The binder covered a surface of loops and short strands on a substrate-binding domain-containing protein from Bacillaceae, where prolines and aromatic rings lay among polar groups. Every structure and outcome reported here came from a computational model, and none was measured.

Target sequence: MSIACSSLVSQRFLPSILGDYTNAYPKVAIDLVTGISEDIKREHKNYHVCIIRGQKLKETVSELLFEDPLYMFDTEPFPEDKLKERPLISFKSDDSMHELVDNWLYHHQEDIQPIKMLHVDQIETCKQFMQQGLGMAVLPKSVSDGLMKNYPHIPLRLEGKPVTRDTWVCYQEGVRRLPQVDQFLSALFNKKFL

Starting design, an 88-residue minibinder: SRAFLRLLAAEARIPAKDIEPFLSFVVYVLRRAGLDDARSPVEARLTAQFAGDDGELTADEVEARVTRAARESLSPEAFARFEALLAR

Here is the predicted structure of the unmutated complex.
């Protein structure tokens, strides 16, 4: 069974899911590739199951696994007059993530767009740089365990609603005829993510 | 600062059940005041003051609950330090 999974899901949720699955089905061979959702979407036909973030893959059966609210974190409170001077730390992601963040910044730009940017390749690096006071970071709730109690943060909201990044499972029509795939998809749908 | 609390409550229109932004701010203020030992009692009281509330909060309601939780959990001297930083 071949799985492609986004880095965040593979770090935070997939280990326990696969642990339980392999205990239940020890004879199933699992091929796993992890990476960014954009790469997974491009190569999606090579896999039985794709787990991606942002927008669903229209040419597949796509099902929502969970919605993931976004928060801006820092080591210091965010007065509006300081947002322009504080570096923004961003991690490598797809255009949909960047659009969510840019749209929120546009609606809250009264005095500001960030002048200084720190670009890192991984979300965990972004989190650790923020924790050291190197700047502010927009992080999803799914990686914010332990941050919510210890770091000042603002929920990203527009028009009274949370700004969220969605996570999808995508697969080709008929793939569930394979029992090992159907059983894995059922395990995903039974998981409590947030 | 009280301005940050008012901004967070007023602009965001946060449901009372989503209290983590307020807790994290209070923890920040306690740490700046050198009152890290009081973190758990203040968090517990603040959590209790939001418990069972299913509405959205005004800035005044949030400020009152934060101030009450701190007053009930801190010595008068510690509370004065907390409040001085909060008023900044």
């Amino acid at each position: 069974m071949s799985i492609a999974c986004s880095s965040l899901v593979s770090q935070r949720f997939l280990p326990s899911i696969l642990g339980d699955y392999t205990n239940a089905y020890p004879k199933v061979a699992i091929d796993l590739v992890t990476g960014i959702s954009e790469d997974i979407k491009r190569e999606h036909k090579n896999y039985h199951v794709c787990i991606i973030r942002g927008q669903k893959l229209k040419e597949t059966v796509s099902e929502l696994l969970f919605e993931d609210p976004l928060y801006m974190f820092d080591t210091e409170p965010f007065p509006e007059d300081k947002l322009k001077e504080r570096p923004l730390i961003s991690f490598k992601s797809d255009d949909s993530m960047h659009e969510l963040v840019d749209n929120w910044l546009y609606h809250h730009q009264e005095d500001i767009q960030p002048i200084k940017m720190l670009h890192v390749d991984q979300i965990e690096t972004c989190k650790q740089f923020m924790q050291q006071g190197l700047g502010m970071a927009v992080l999803p709730k799914s990686v914010s365990d332990g941050l919510m109690k210890n770091y000042p943060h603002i929920p990203l909201r527009l028009e009274g609603k949370p700004v969220t990044r969605d996570t999808w499972v995508c697969y080709q029509e008929g793939v569930r005829r394979l029992p090992q795939v159907d059983q894995f998809l059922s395990a995903l749908f039974n998981k409590k993510f947030l | 600062s009280r301005a940050f609390l008012r901004l967070l409550a007023a602009e965001a229109r946060i449901p009372a059940k989503d209290i983590e932004p307020f807790l994290s701010f209070v923890v920040y203020v306690l740490r700046r005041a050198g009152l890290d030992d009081a973190r758990s009692p203040v968090e517990a009281r603040l959590t209790a003051q939001f418990a069972g509330d299913d509405g959205e909060l005004t800035a005044d309601e949030v400020e009152a609950r934060v101030t009450r939780a701190a007053r009930e959990s801190l010595s008068p001297e510690a509370f004065a330090r907390f409040e001085a930083l909060l008023a900044r």

In the starting design, F4 on helix 1 rested against target P77, F78 and I154. Helix 2 ran across the target loops around P77 and P152, and helix 3 contributed R39. Each variant was built from the incumbent, the best design up to that point, and compared with it.

## Variant 1

L8K+A12Y+R39K was predicted to weaken binding and was dropped. Binder R39 had hydrogen-bonded to target N150 and the K149 backbone, while L8 only grazed the target and A12 made no steady contact. The variant could not be placed reliably. Lysine's shorter reach may have cost those bonds, but the edits could not be separated.

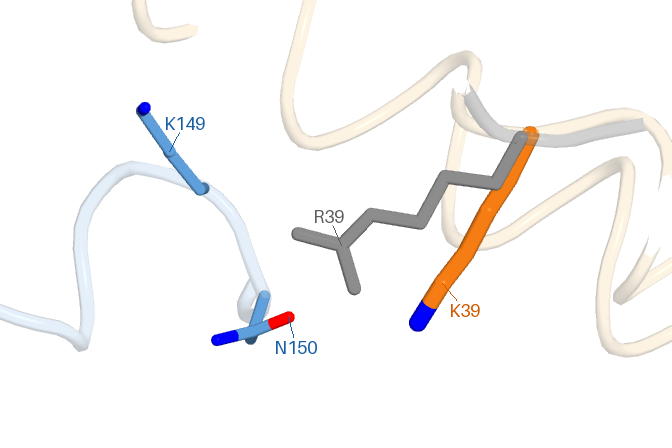
R39K is overlaid on the earlier pose near target K149 and N150, with the old side chain gray, the new one orange and target residues blue. In every panel, a dashed line is a polar contact in that particular model; only those that persist from model to model count as bonds in the text.

## Variant 2

I14H increased predicted affinity and became the incumbent. Neither side chain at this loop position touched the target consistently. Elsewhere, binder A12 began packing on target P155, and binder D18 gained a hydrogen bond to target Y71. The benefit was probably indirect, perhaps through a better seating of the loop.

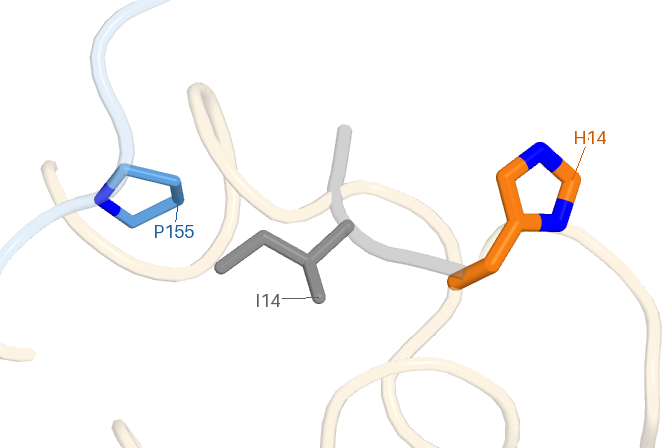
I14H is shown near target P155.

## Variant 3

L7D scored far below the incumbent. The leucine on helix 1 had packed against target I154, and with aspartate the model found no dependable binding mode. A short, charged side chain probably could not replace that hydrophobic contact and would have been costly to remove from water.

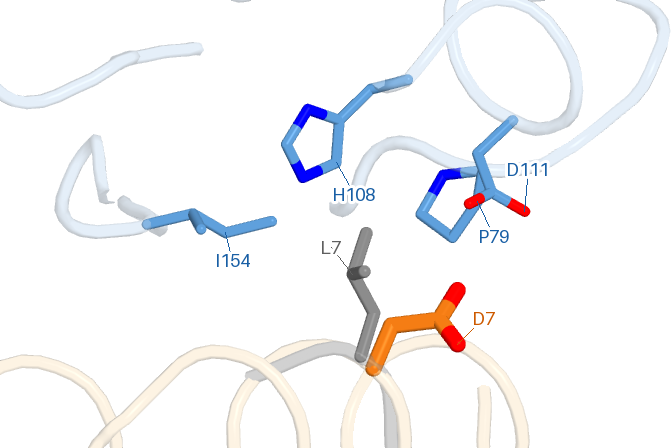
L7D is overlaid on the earlier pose beside target P79, H108, D111 and I154.

## Variant 4

Y28H left predicted affinity about the same and was not adopted. The tyrosine on helix 2 had lain against target E76, P77 and P152. Histidine kept the proline contacts, exchanged E76 for T75 and hydrogen-bonded to the T75 backbone. Binder S1 and S24 also gained hydrogen bonds, but binder F4 lost target P77 and F78 while picking up H153. Gains and losses appeared to cancel.

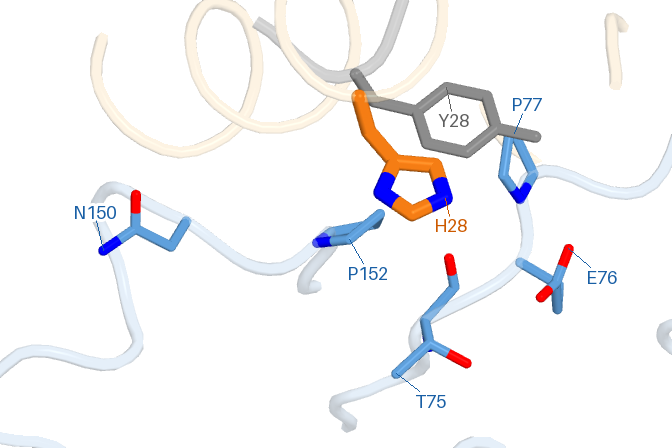
Y28H is shown with target T75, E76, P77, N150 and P152.

## Variant 5

F4E+E11K+Y28Q was predicted to weaken binding greatly and was discarded. Binder F4 and Y28 had both pressed their rings against target P77 and P152, and binder E11 had hydrogen-bonded to target H108 and, through its backbone, to R157. No credible complex emerged. Losing the rings and reversing a charge near an arginine were both plausible causes.

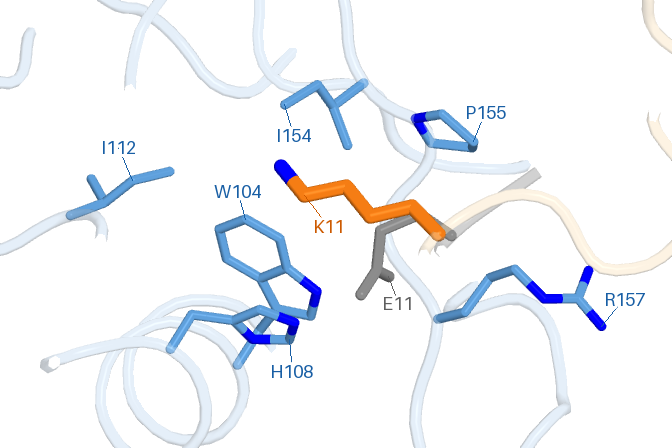
E11K is overlaid on the earlier pose among target W104, H108, I154, P155 and R157.

## Variant 6

Y28W scored above the incumbent and replaced it. Tryptophan retained the tyrosine's packing on target E76, P77 and P152 and added a hydrogen bond to the T75 backbone. Binder E11 also reached target W104. Histidine had bonded to T75 without a net benefit, so the advantage probably lay in combining that bond with a broad ring against the prolines.

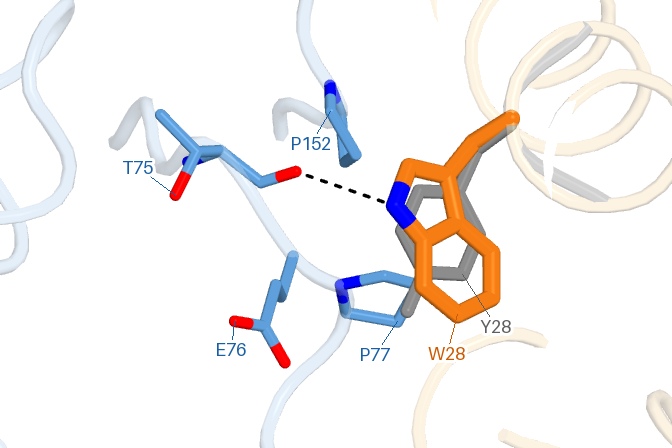
Y28W is shown with target T75, E76, P77 and P152.

## Variant 7

With S1M, predicted binding was essentially unchanged, and serine stayed. At the binder's N-terminus, serine had only brushed target P77 and E80. Methionine packed on P77, but binder F4 lost target P152. Extra contact at a potentially mobile chain end seemed to be worth little.

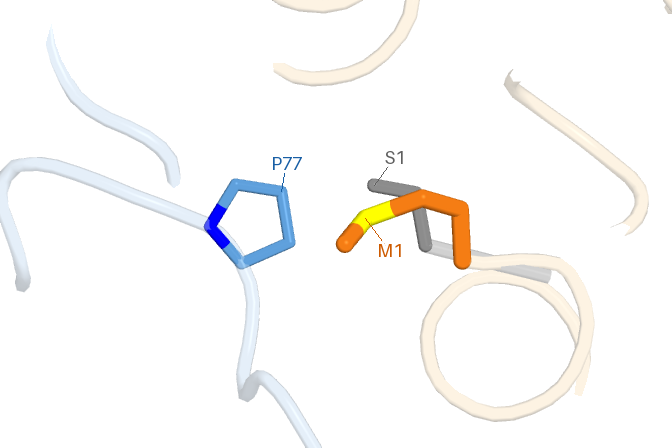
S1M is shown beside target P77.

## Variant 8

F25Y decreased predicted affinity and was set aside. Both rings packed on target P77 from helix 2, and the added hydroxyl found no hydrogen-bonding partner on the target. Binder A12 lost its contact with target P155, although the contacts gave no clear explanation for the decline.

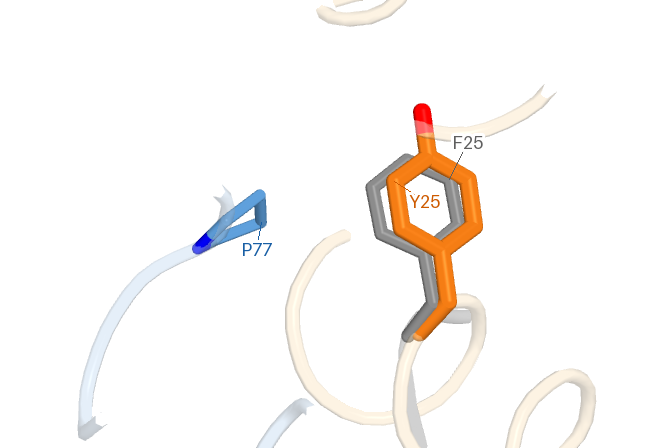
F25Y is shown beside target P77.

## Variant 9

L8G+S24F+F25M fell far below the incumbent in predicted affinity. Binder L8 had packed on target I154 and binder F25 on target P77, while binder S24 had hydrogen-bonded to target H153 and the Y151 backbone. The variant's placement was uncertain. Phenylalanine could not make the serine's bonds and may have been too bulky, and glycine may have loosened helix 1, but no edit was isolated.

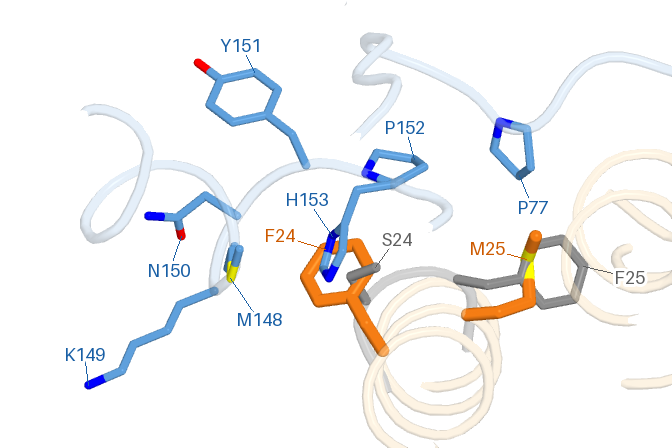
S24F and F25M are shown with target P77 and the stretch from M148 to H153.

## Variant 10

For L8E+E11D+D18E, predicted affinity decreased sharply, and the incumbent stood. Binder L8 had touched target I154, binder E11 had spanned target W104, H108, I154, P155 and R157, and binder D18 had hydrogen-bonded to target Y71. The model could not position the variant with confidence. A new charge beside I154 or altered reach of the acidic side chains could have been responsible.

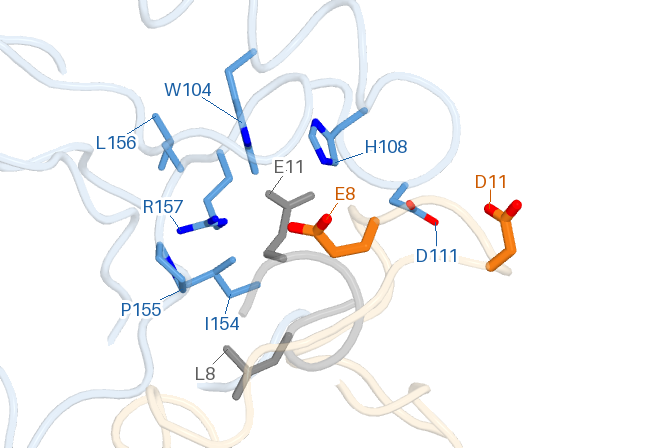
E11D and L8E are overlaid on the earlier pose near target W104, H108, I154, P155 and R157.

## Variant 11

L57V scored about level with the incumbent and was not kept. Neither residue at this loop position engaged the target. Binder E11 lost its packing on target W104 and a hydrogen bond to the R157 backbone, which suggested that those contacts were dispensable.

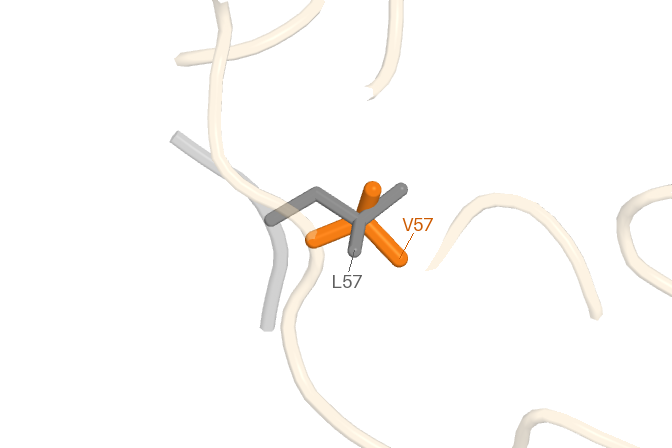
L57V is shown with no target residue close enough to be drawn.

## Variant 12

D18Q+F25Y+R31L was predicted to strengthen binding greatly, and all three edits were carried forward. Binder Q18 kept the loop's hydrogen bond to target Y71 and also packed against that ring, while binder Y25 remained on target P77. On helix 2, L31 gave up the arginine's hydrogen bond to target N150 and made no steady contact.

Helix 1 engaged the target differently. Binder A3 packed on target D111, binder R6 formed a salt bridge with it, and binder L7 reached target W104, while binder E11 let go of W104 and H108. This variant alone could not apportion the credit, and F25Y had been unfavorable by itself in an earlier background.

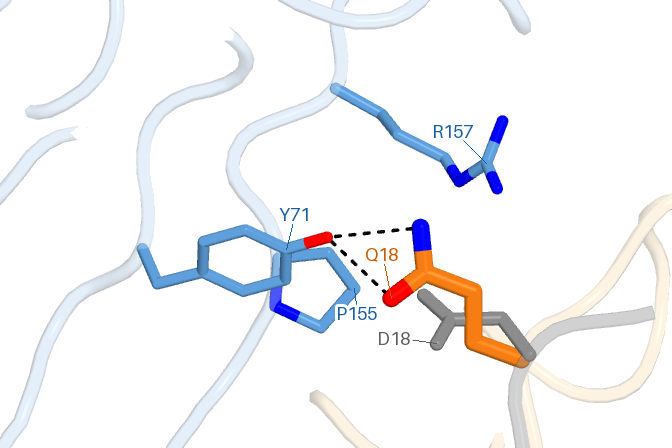
D18Q is shown with target Y71, P155 and R157.

## Variant 13

R32K caused a large decrease in predicted affinity and was rejected. Neither side chain at this helix 2 position contacted the target steadily. Yet binder A3 and R6 lost target D111, binder L7 lost target W104, and binder E11 returned to target H108 and I154. The arginine may have helped position helix 1 from within the binder, although the interface contacts did not show how.

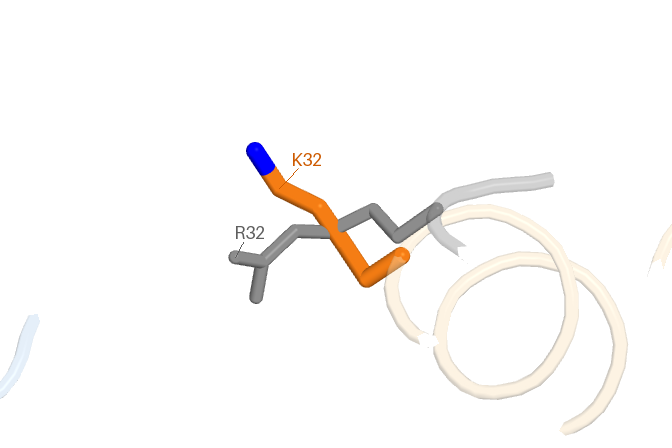
R32K is shown with no target residue close enough to be drawn.

## Variant 14

L31R scored far below the incumbent, so leucine remained. The leucine had no lasting target contact, and the restored arginine merely skimmed target N150. Binder A3 and R6 again lost target D111, binder F4 lost target H153, and binder E11 moved back to target H108. This reversal showed that R31L was needed for the full predicted gain of variant 12, possibly because leucine favored a better arrangement of the binder's helices.

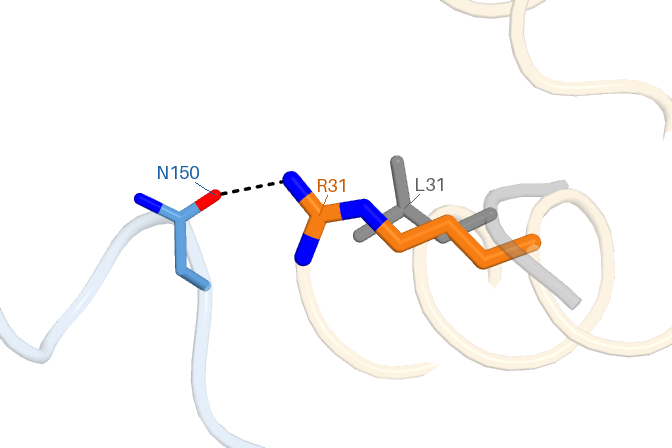
L31R is shown near target N150.

## Variant 15

A3F+F4W+W28T was predicted to bind much more weakly and was dropped. Binder A3 had sat against target D111, binder F4 among target P77, F78 and P152 to I154, and binder W28 over the target prolines with its bond to T75. No trustworthy pose was obtained. Larger rings may have crowded helix 1, and threonine offered far less surface than tryptophan, but their effects were confounded.

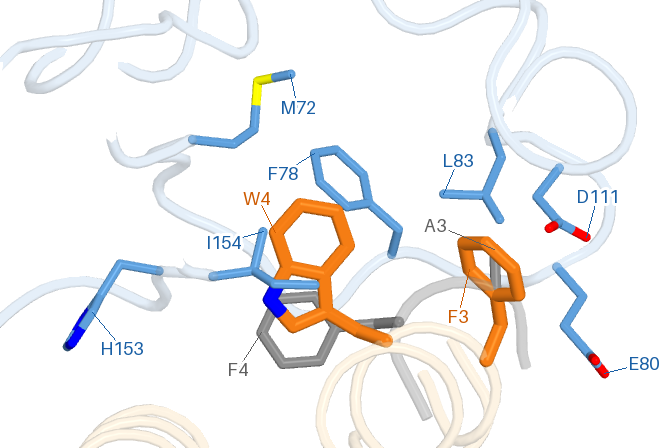
F4W and A3F are shown with target F78, E80, D111, H153 and I154.

## Variant 16

L7A lowered predicted affinity steeply, leaving the incumbent in place. Binder L7 had been nestled among target F78, W104, H108 and I154, and the alanine variant had no well-defined binding mode. Because alanine added no charge and suits helices, this result and L7D together pointed to a need for hydrophobic bulk here.

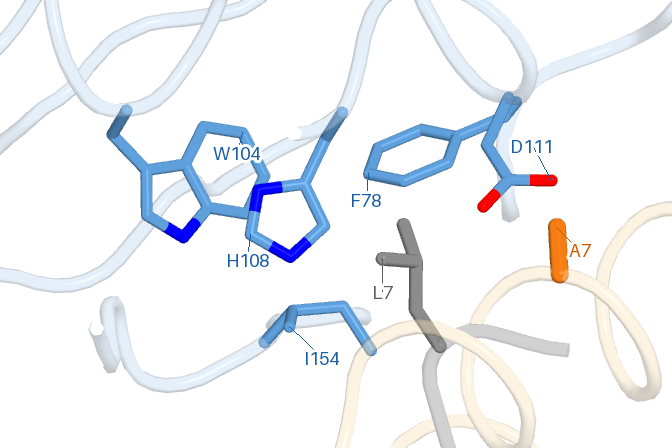
L7A is overlaid on the earlier pose among target F78, W104, H108, D111 and I154.

## Variant 17

L7A+I19L+E56P also scored far below the incumbent and was not retained. Binder I19 on helix 2 and E56 in a loop had made no consistent target contact, whereas L7 had packed among target F78, W104, H108 and I154. The complex again could not be modelled confidently. L7A alone had done similar damage, so the result said little about the other edits.

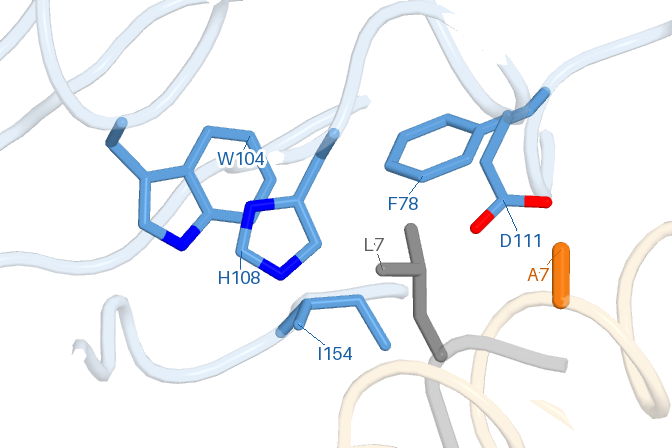
L7A is overlaid on the earlier pose near target F78, W104, H108, D111 and I154.

## Final design and target preferences

Variant 12 was the best design overall, carrying I14H+D18Q+F25Y+Y28W+R31L relative to the start. It scored far above the starting design, and its interface was predicted with confidence.

Final sequence: SRAFLRLLAAEARHPAKQIEPFLSYVVWVLLRAGLDDARSPVEARLTAQFAGDDGELTADEVEARVTRAARESLSPEAFARFEALLAR

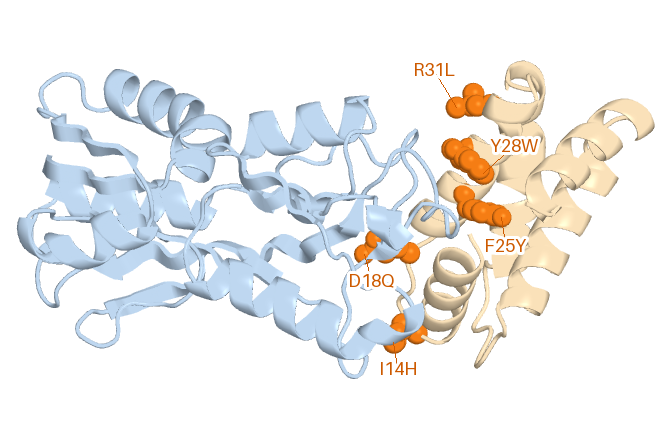
The whole final complex is shown with the target pale blue, the binder pale orange and side chains that differ from the start as orange spheres.

The predictions favored a hydrophobic center on the binder: leucine at position 7 against target F78, W104, H108 and I154, and tryptophan at 28 covering target P77 and P152 while bonding to the T75 backbone. Binder F4, L8, P21 and Y25 extended this packing, although F4 and L8 were changed only in combinations, P21 was never varied, and tyrosine was not shown to improve on phenylalanine.

Polar contacts bordered that center in the favored model. Binder R6 and E11 formed salt bridges with target D111 and R157, respectively, and binder H14 lay against target R157 and G160. Binder Q18 hydrogen-bonded to target Y71, binder S24 to the target's H153 backbone, and binder R39 to target K149 and N150.

The predictions also favored binder L31 and R32, even though neither held a steady target contact. They disfavored a small or charged side chain at binder position 7, arginine at 31, lysine at 32 and, less conclusively, combinations that removed the aromatic ring at 28.